# Reshaping a nanobody against ketopantoate hydroxymethyltransferase

A tyrosine, part aromatic ring and part hydrogen-bonding hydroxyl, sits on a helix at this site, near a β-strand with backbone available for pairing. The target is ketopantoate hydroxymethyltransferase from Bacillota, possibly just one domain of it, and the binder is a 125-residue nanobody.

Target sequence: MIPITFLEDVADYVDGRITKVVLNGYYEITDFDVKQVREGIINMEYKVHNGAVPLITLIELRDSSNNVISSNNVYVPITTDTIITQTIRVKEG

Starting binder: QVQLQESGGGLVQPGGSLRLSCAASGLPGRLLLQGWFRQAPGKEREFVAMIDIATGITDYADSVKGRFTISRDNGKNTVYLQMDSLKPEDTAVYYCAALVLEQVSPGQFEVYYSWGQGTQVTVSS

Structure prediction before any mutation:
Amino acid sequence: MIPITFLEDVADYVDGRITKVVLNGYYEITDFDVKQVREGIINMEYKVHNGAVPLITLIELRDSSNNVISSNNVYVPITTDTIITQTIRVKEG
Amino acid sequence: QVQLQESGGGLVQPGGSLRLSCAASGLPGRLLLQGWFRQAPGKEREFVAMIDIATGITDYADSVKGRFTISRDNGKNTVYLQMDSLKPEDTAVYYCAALVLEQVSPGQFEVYYSWGQGTQVTVSS
């Protein structure tokens, strides 16, 4: 069983590693509207401006050295400024 | 889900060496960290060593720096702990640990430690 302080440390570690979003492998976003840790949940919100990417098929969260922390395939057409929300919840395994 | 299999524990004299192995299988997502914790009788589980899978950066508890070396089999989910200059205070059950990040639904991820069963290391004069 992981102590409660370990779970908070894990959330802080993962949050600290994530510095950017990369869309479709090339389009970078470093300015988050929300990036915060509360009660073992990392909440992230960021804006994709109309005209940046017409269709998002891959979203990666990466560190500053471009190591991939998380990756997920999506299908999100961007026809207006769009806010994207992602969460990571720390749990006991 | 994740299975962590340790091996390499045993009895050794002070000043001796042991090499622990931990193989991870059944990964439902990305492996972020893999490493070792230990627990001596009557004490809390404590950090020993960790390797970041993506960067190869390692970290060690102060009590083992310079004596223990964590390394990783390239292309496999197996880590090793080389333990040199062993002391009686290194006696403990050594647990492999892995920090796993898993997608559970679109845009939602979970991150958690998975633990092995432990392998006993005894350093006795």
């Amino acid at each position: 069983m992981i102590p409660i302080t370990f779970l908070e440390d894990v959330a802080d570690y993962v949050d600290g590693r994530i510095t950017k979003v990369v869309l479709n492998g090339y389009y970078e976003i470093t300015d988050f509207d929300v990036k915060q840790v509360r009660e073992g949940i990392i909440n992230m919100e960021y804006k994709v401006h109309n005209g940046a990417v017409p269709l998002i098929t891959l979203i990666e969260l990466r560190d500053s050295s471009n190591n991939v922390i998380s990756s997920n395939n999506v299908y999100v057409p961007i026809t207006t400024d769009t806010i994207i929300t992602q969460t990571i919840r720390v749990k006991e395994g | 889900q994740v299975q962590l299999q340790e091996s390499g524990g045993g009895l050794v004299q002070p000043g001796g060496s042991l090499r622990l192995s931990c193989a991870a299988s059944g990964l439902p997502g990305r492996l972020l960290l893999q490493g070792w914790f230990r627990q001596a009788p009557g004490k809390e589980r404590e950090f020993v060593a960790m390797i970041d899978i993506a960067t190869g950066i390692t970290d060690y508890a102060d009590s083992v720096k310079g004596r223990f070396t964590i390394s990783r089999d390239n292309g496999k989910n197996t880590v090793y702990l080389q333990m040199d200059s062993l002391k009686p205070e290194d006696t403990a059950v050594y647990y492999c640990a892995a920090l796993v990040l898993e997608q559970v639904s679109p845009g939602q991820f979970e991150v958690y430690y998975s633990w092995g069963q432990g392998t006993q290391v005894t350093v006795s004069s």

Every structure and outcome here is computed, and none has been tested in the laboratory. Numbering runs sequentially along each chain, without an antibody scheme. Changes are always in the binder, and each variant is built on and compared with the template, the best design so far.

## Variant 1: p.Leu33Met

Leu33 in CDR1 rests against that tyrosine, target Tyr13. What happens with methionine?

Result: Predicted binding is much weaker, and the template stays. No reliable binding arrangement emerges, so contacts cannot explain the loss. Leucine's branched shape may matter.

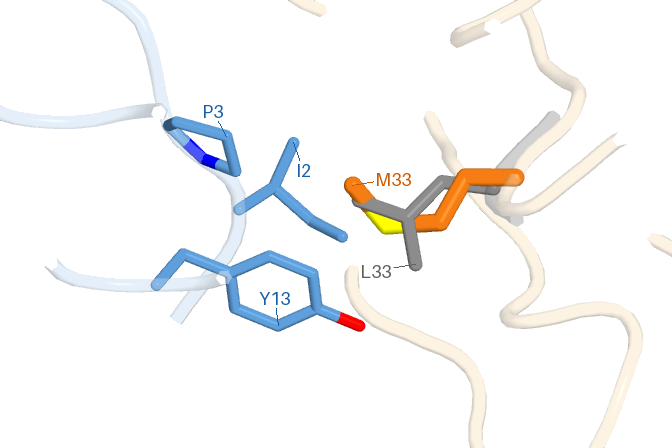
The p.Leu33Met change near target Ile2, Pro3 and Tyr13, with the old side chain gray, the new one orange and target residues blue. In every panel, a dashed line is a polar contact in that particular model; the discussion ignores those that don't recur across predictions.

## Variant 2: p.Gly107Phe

Gly107 in CDR3 makes a backbone hydrogen bond with target Thr87. What does adding a ring do?

Result: The variant is predicted to bind better and becomes the template. Phe107 keeps the bond and meets target Ile59, Val74, Ile84 and Gln86, probably covering a largely hydrophobic patch that glycine leaves bare.

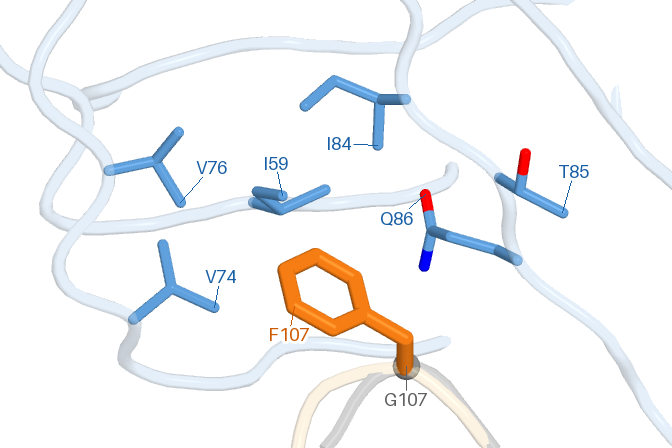
The p.Gly107Phe change among target Ile59, Val74, Ile84 and Gln86.

## Variant 3: p.Leu99Gln + p.Tyr113Phe

In CDR3, Leu99 contacts target Val10 and Tyr13, and Tyr113 contacts target Phe6 and Val10. How does this pair fare?

Result: It underperforms badly in silico and is dropped. Gln99 only grazes the helix, while Phe113 shifts to target Ile2 and Phe6. A polar amide plausibly suits this greasy surface poorly, though neither change is isolated.

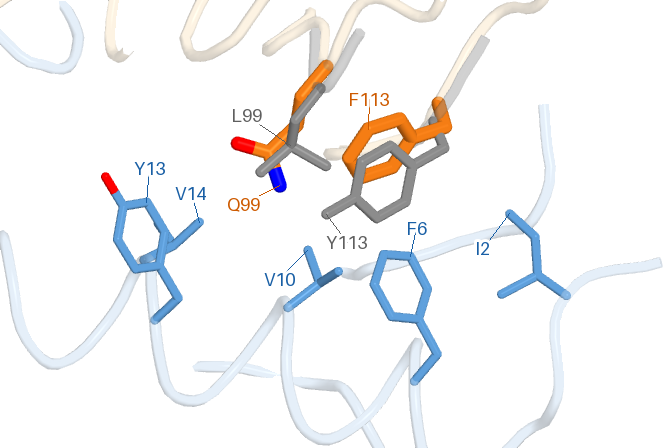
The p.Leu99Gln + p.Tyr113Phe changes near target Ile2, Phe6, Val10 and Tyr13.

## Variant 4: p.Phe107Leu + p.Gln108Gly + p.Tyr112Ser

Phe107 covers the patch around target Ile59, Gln108 brushes target Thr87, and Tyr112 lies against target Lys91 and Gly93. What if all three shrink?

Result: Predicted binding is weaker, so the template stands. Leu107 retains target Ile84 and Gln86 but misses Ile59 and Val74, and Ser112 keeps only Lys91. Reduced coverage may be the cost.

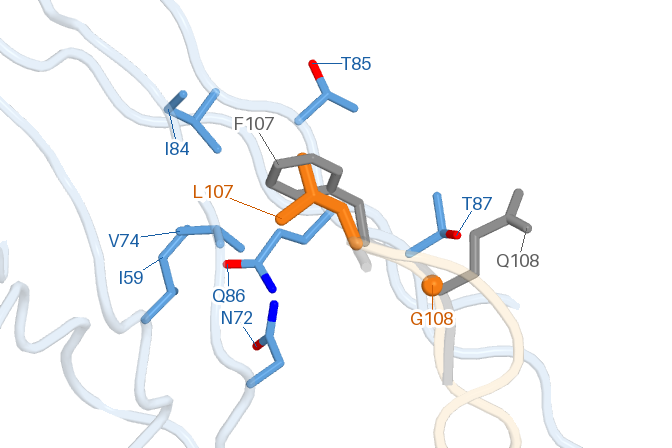
The p.Phe107Leu + p.Gln108Gly changes near target Ile59, Val74, Ile84 and Thr87.

## Variant 5: p.Asp52Leu + p.Tyr113Phe

Asp52 in CDR2 hydrogen-bonds to target Tyr13 and forms a salt bridge with target Arg17. Tyr113 touches target Phe6 and Val10. What follows when both lose their polar groups?

Result: The pair is predicted to impair binding severely and is discarded. Phe113 adds target Ile2. Leu52 touches Tyr13 but cannot make either polar interaction, a likely penalty, and binder Leu33 and Leu99 lose contact with that tyrosine.

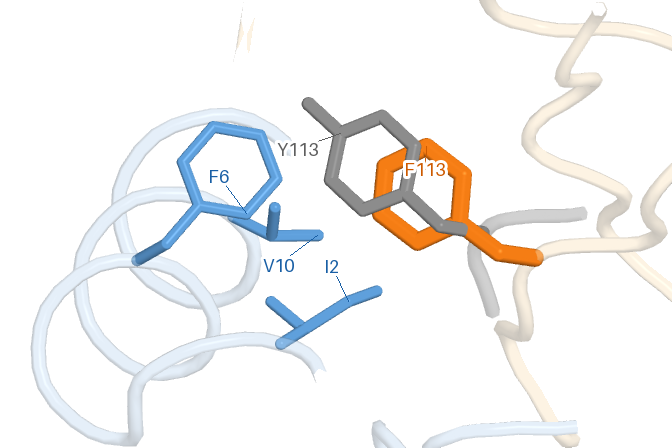
The p.Tyr113Phe change beside target Ile2, Phe6 and Val10.

## Variant 6: p.Asp52Leu + p.Leu99Gly + p.Phe109Leu

Asp52 and Leu99 engage the target helix, while Phe109 in CDR3 lies on target Ser70, Asn72 and Ile88. How do these replacements combine?

Result: The variant is predicted to bind far worse and is set aside. Leu52 offers only packing, Gly99 has no lasting contact, and Leu109 keeps its backbone bonds but packs only against Ile88. Any of these losses could contribute.

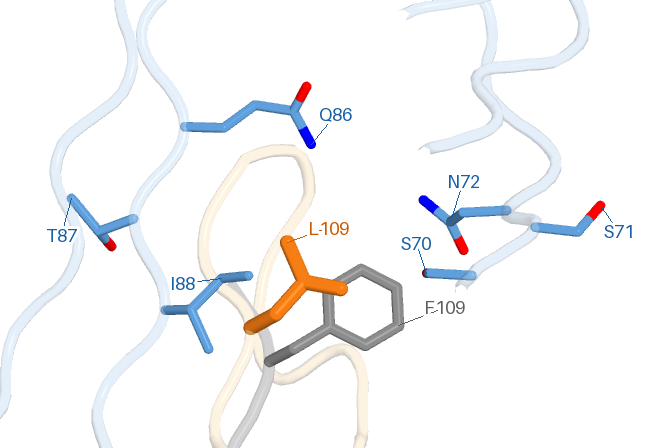
The p.Phe109Leu change near target Ser70, Asn72 and Ile88.

## Variant 7: p.Gln108Gly + p.Val111Ala + p.Tyr113Phe

Gln108 skims target Thr87, Val111 in CDR3 contacts target Val10, Val14, Ile88 and Val90, and Tyr113 meets target Phe6 and Val10. What does trimming them do?

Result: This variant outperforms the template in silico and replaces it. Ala111 packs only against Val90 but keeps backbone bonds to target Arg89 and Lys91. Phe113 adds target Ile2, Leu7 and a backbone bond to Glu92, while binder framework residues Phe37 and Phe47 reach target Ile2 and Phe6. Smaller side chains may let the binder settle differently. Phe113 also appears in variants 3 and 5, so the credit belongs to the combination.

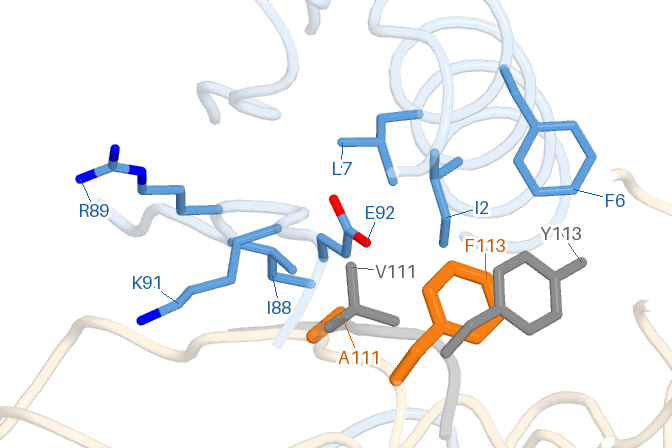
The p.Val111Ala + p.Tyr113Phe changes near target Ile2, Phe6, Leu7 and Lys91.

## Variant 8: p.Leu32Gly

Leu32 in CDR1 lightly touches target Val14 and Ile69. What happens without its side chain?

Result: Predicted binding is weaker, and Leu32 stays. Gly32 makes a backbone bond to target Tyr13 and binder Leu31 takes over the packing, but Asp52 loses its salt bridge to target Arg17. Leu32 may help position the surrounding loops.

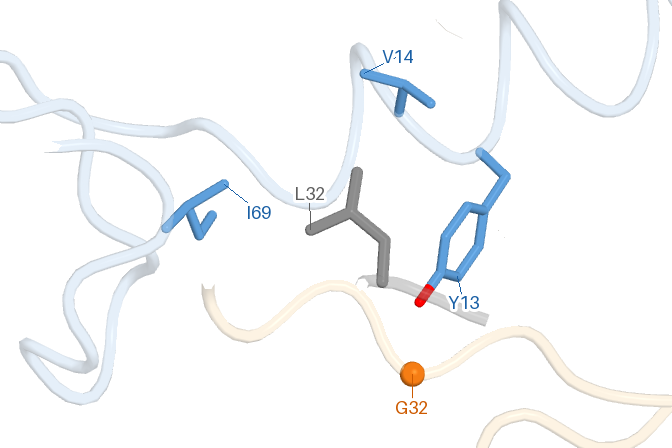
The p.Leu32Gly change near target Tyr13, Val14 and Ile69.

## Variant 9: p.Leu99Trp

Leu99 now packs only against target Val10. How does tryptophan compare?

Result: The change is predicted to impair binding greatly and is rejected. Trp99 reaches target Val10, Val14 and Val90, so the contacts do not explain the loss. Its double ring may be too bulky.

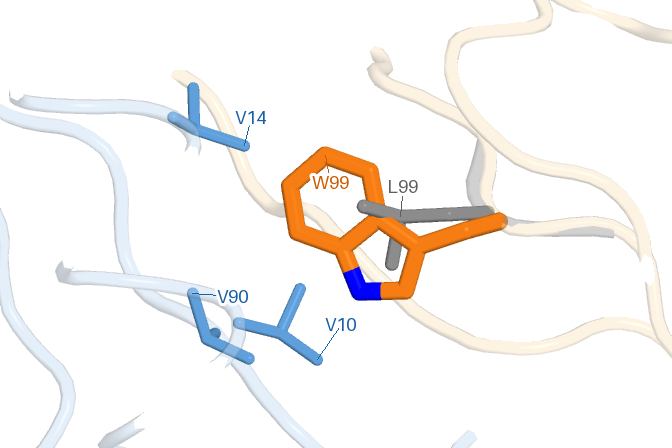
The p.Leu99Trp change among target Val10, Val14 and Val90.

## Variant 10: p.Phe113Lys

Phe113 nestles among target Ile2, Phe6, Leu7 and Val10. What does a positive charge do here?

Result: The variant is predicted to bind much worse, and Phe113 remains. Lys113 touches Val10 and bonds to the Leu7 backbone, but binder Phe37 and Phe47 lose their contacts. The charge probably disrupts a hydrophobic cluster.

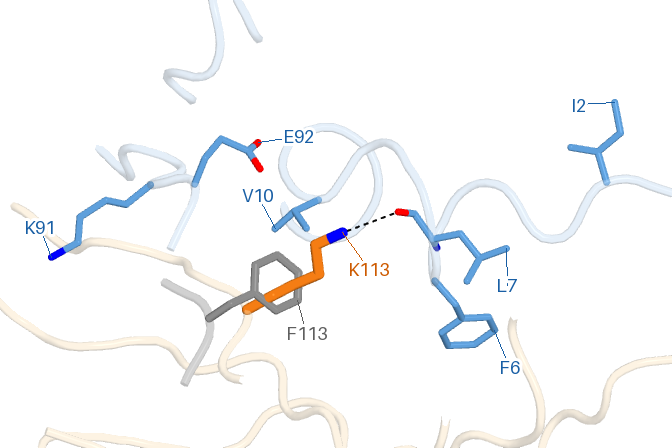
The p.Phe113Lys change near target Ile2, Phe6, Leu7 and Val10.

## Variant 11: p.Arg30Val + p.Phe109Ser

Arg30 in CDR1 leans on target Val68, and Phe109 covers target Ser70, Asn72 and Ile88. How do valine and serine fare?

Result: Predicted binding is stronger, making this the new template. Val30 contacts target Val68 and Ile69. Ser109 hydrogen-bonds to Ser70 and Asn72, and binder Gln103 and Ser105 also engage Asn72. Each new side chain seems to match its surroundings, one nonpolar and one polar, though their contributions cannot be separated.

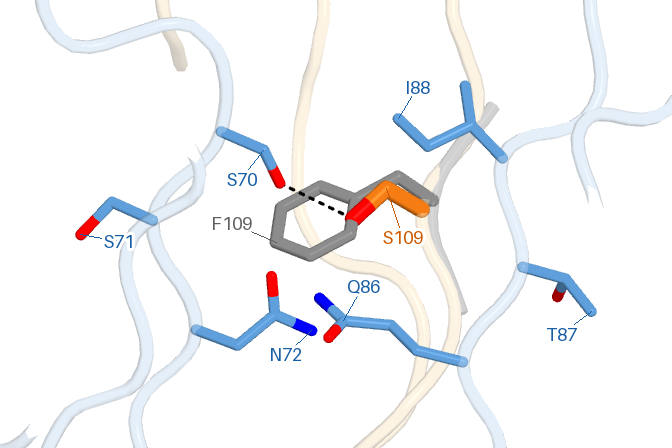
The p.Phe109Ser change beside target Ser70, Asn72 and Ile88.

## Variant 12: p.Ile57Trp + p.Leu101Val

Ile57 in CDR2 grazes target Tyr13, and Leu101 in CDR3 contacts target Ser70 and Ile88. What if one grows and the other shrinks?

Result: Predicted binding is about the same, and the template is retained. Trp57 packs against Tyr13, while Val101 loses Ile88. The effects may cancel, or both may be small.

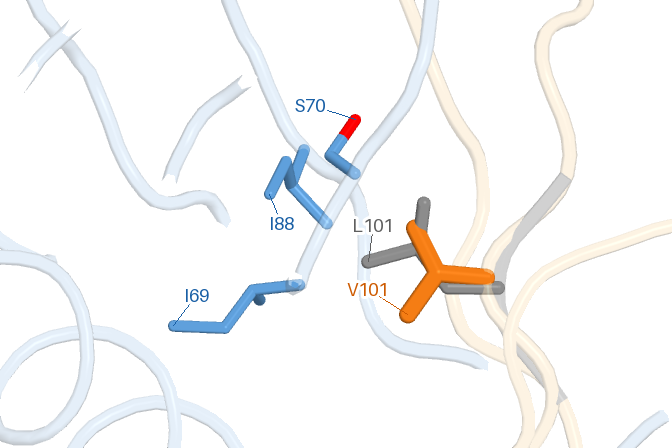
The p.Leu101Val change near target Ile69, Ser70 and Ile88.

## Variant 13: p.Leu101Gly + p.Phe107Trp + p.Phe113Tyr

Leu101 touches target Ser70 and Ile88, Phe107 now covers target Ile59, Val76 and Ile84, and Phe113 sits in the cluster around target Phe6. What comes of altering all three?

Result: The variant underperforms heavily in silico and is dropped. No dependable complex is modelled, leaving no contacts to interpret and no single change to blame.

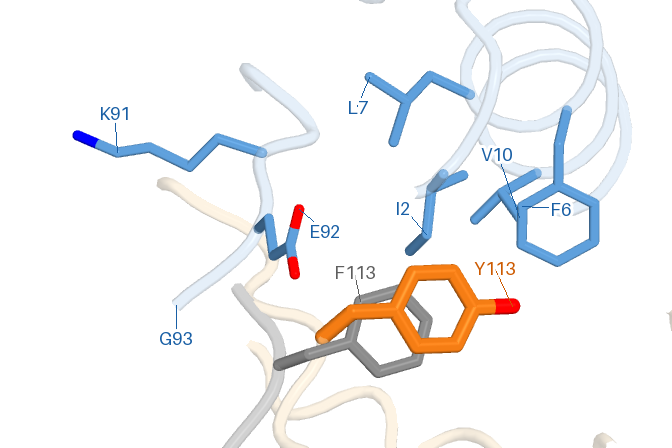
The p.Phe113Tyr change near target Ile2, Phe6, Leu7 and Val10.

## Variant 14: p.Asp52Phe + p.Tyr112Gln

Asp52 binds target Tyr13 and Arg17, while Tyr112 now just brushes target Lys91 and Gly93. How does this pair perform?

Result: It is predicted to bind worse and is not kept. Gln112 touches Gly93. Phe52 packs against Tyr13 without the hydrogen bond or salt bridge, and binder Leu32, Leu33 and Thr55 lose helix contacts. A ring seems a poor substitute for the carboxylate.

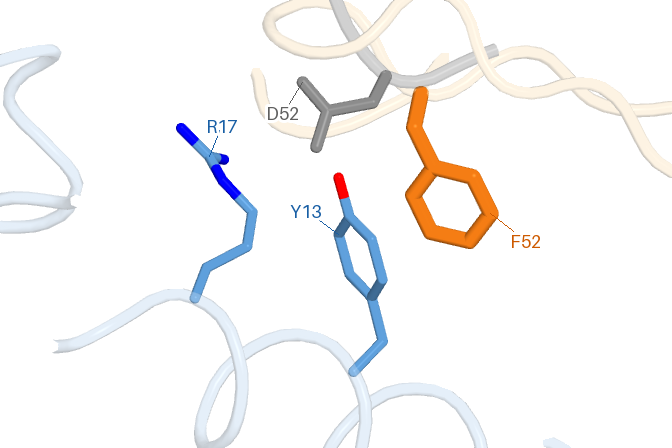
The p.Asp52Phe change beside target Tyr13 and Arg17.

## Variant 15: p.Asp52Tyr + p.Leu101Ile + p.Phe107Thr

Asp52 pairs with target Tyr13 and Arg17, Leu101 meets target Ser70 and Ile88, and Phe107 covers the patch around target Ile84. What do two hydroxyl groups and a leucine isomer bring?

Result: Predicted binding is far weaker, so the template holds. Ile101 preserves leucine's contacts, but Tyr52 only packs against Tyr13. Thr107 leaves the hydrophobic residues for target Gln86 and a bond to the Thr85 backbone. Losses at positions 52 and 107 are the likelier causes.

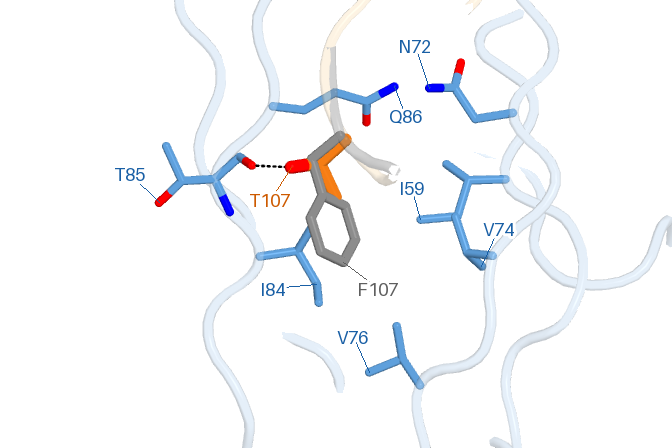
The p.Phe107Thr change near target Ile59, Ile84, Thr85 and Gln86.

## Variant 16: p.Ile57Asp + p.Leu99Phe

Ile57 has only glancing contact with target Tyr13, and Leu99 touches target Val10. What do an acid and a ring do?

Result: Predicted binding is essentially unchanged, and the template stays. Asp57 remains peripheral. Phe99 adds target Val90 as binder Ala111 loses it. Position 99 apparently has room for a single ring, at least in this pairing.

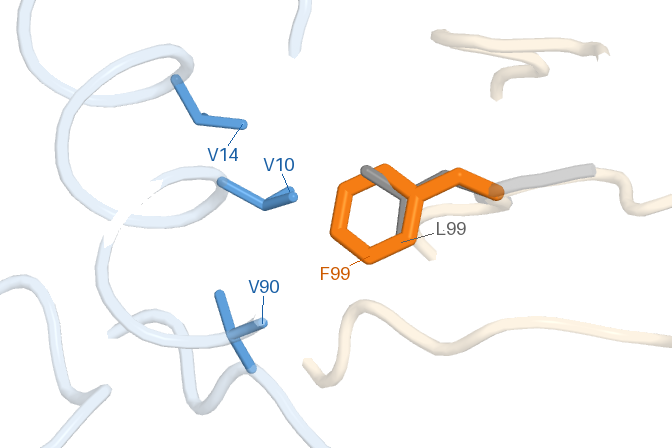
The p.Leu99Phe change among target Val10, Val14 and Val90.

## Variant 17: p.Ser109Met

Ser109 hydrogen-bonds to target Ser70 and Asn72, and its backbone pairs with target Thr87 and Arg89. How does methionine compare?

Result: The change is predicted to impair binding and is discarded. Met109 keeps the backbone pairing and reaches target Leu61 and Ile88, but this packing apparently fails to repay the lost side-chain hydrogen bonds.

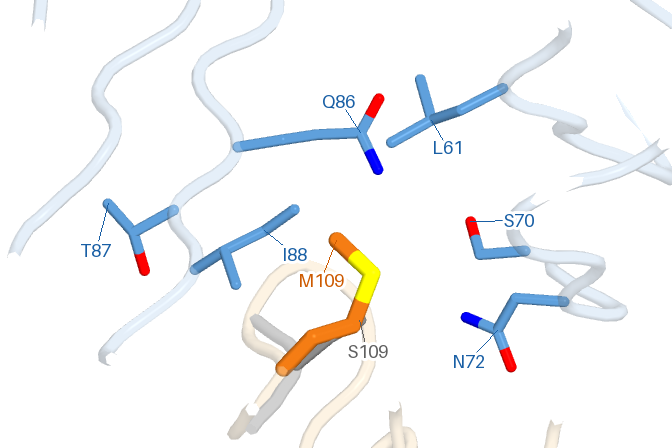
The p.Ser109Met change near target Leu61, Ser70, Asn72 and Ile88.

## Variant 18: p.Phe107Asn

Phe107 lies on target Ile59, Val76 and Ile84, with a backbone bond to target Thr87. What happens with an amide?

Result: The variant underperforms in silico, and Phe107 stays. Asn107 keeps only the backbone bond, suggesting that the ring's value lies in hydrophobic packing.

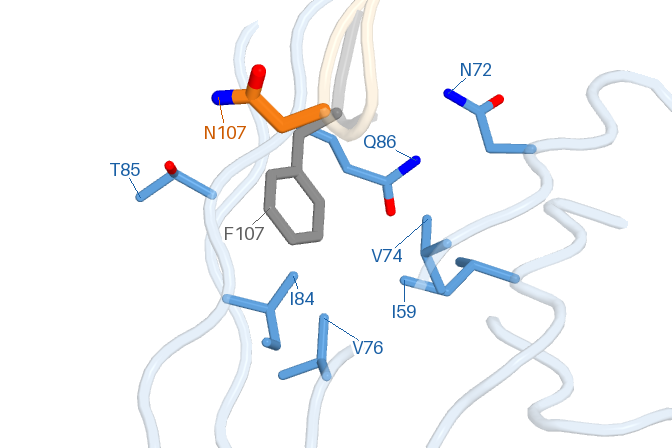
The p.Phe107Asn change near target Ile59, Val76 and Ile84.

## What the target wants

The best design is variant 11, carrying p.Arg30Val + p.Gly107Phe + p.Gln108Gly + p.Phe109Ser + p.Val111Ala + p.Tyr113Phe. It is predicted to bind far better than the starting nanobody, with a confidently modelled interface.

Final binder: QVQLQESGGGLVQPGGSLRLSCAASGLPGVLLLQGWFRQAPGKEREFVAMIDIATGITDYADSVKGRFTISRDNGKNTVYLQMDSLKPEDTAVYYCAALVLEQVSPFGSEAYFSWGQGTQVTVSS

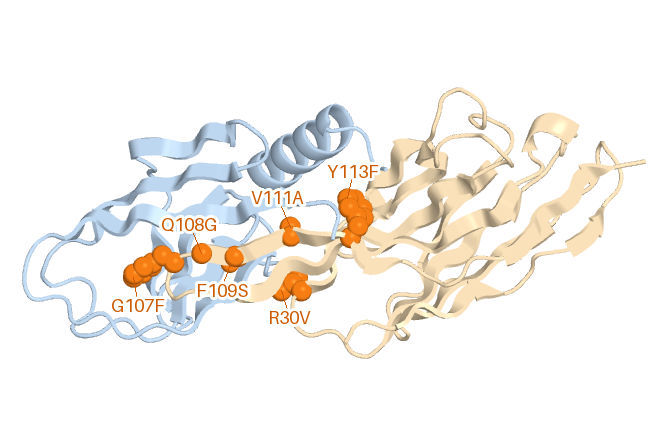
The final complex, with the target pale blue, the binder pale orange and side chains that differ from the start as orange spheres.

The predictions favor a CDR3 whose backbone at positions 107, 109 and 111 pairs with target Thr87, Arg89 and Lys91. Along it, they favor phenylalanine at 107 for the patch around target Ile59 and Ile84, serine at 109 for target Ser70 and Asn72, and phenylalanine at 113 for target Ile2, Phe6, Leu7 and Val10. Support for binder Val30, Gly108 and Ala111 comes only from combinations.

Against the target helix, they favor leucines at binder positions 32 and 33, leucine or perhaps phenylalanine at 99, and aspartate at 52 for target Tyr13 and Arg17. Every variant replacing that aspartate is predicted to bind worse, although each carries other changes. Binder position 57 appears tolerant.

The predictions argue against glycine at binder position 32, methionine at 33 or 109, tryptophan at 99, small polar residues at 107 and lysine at 113.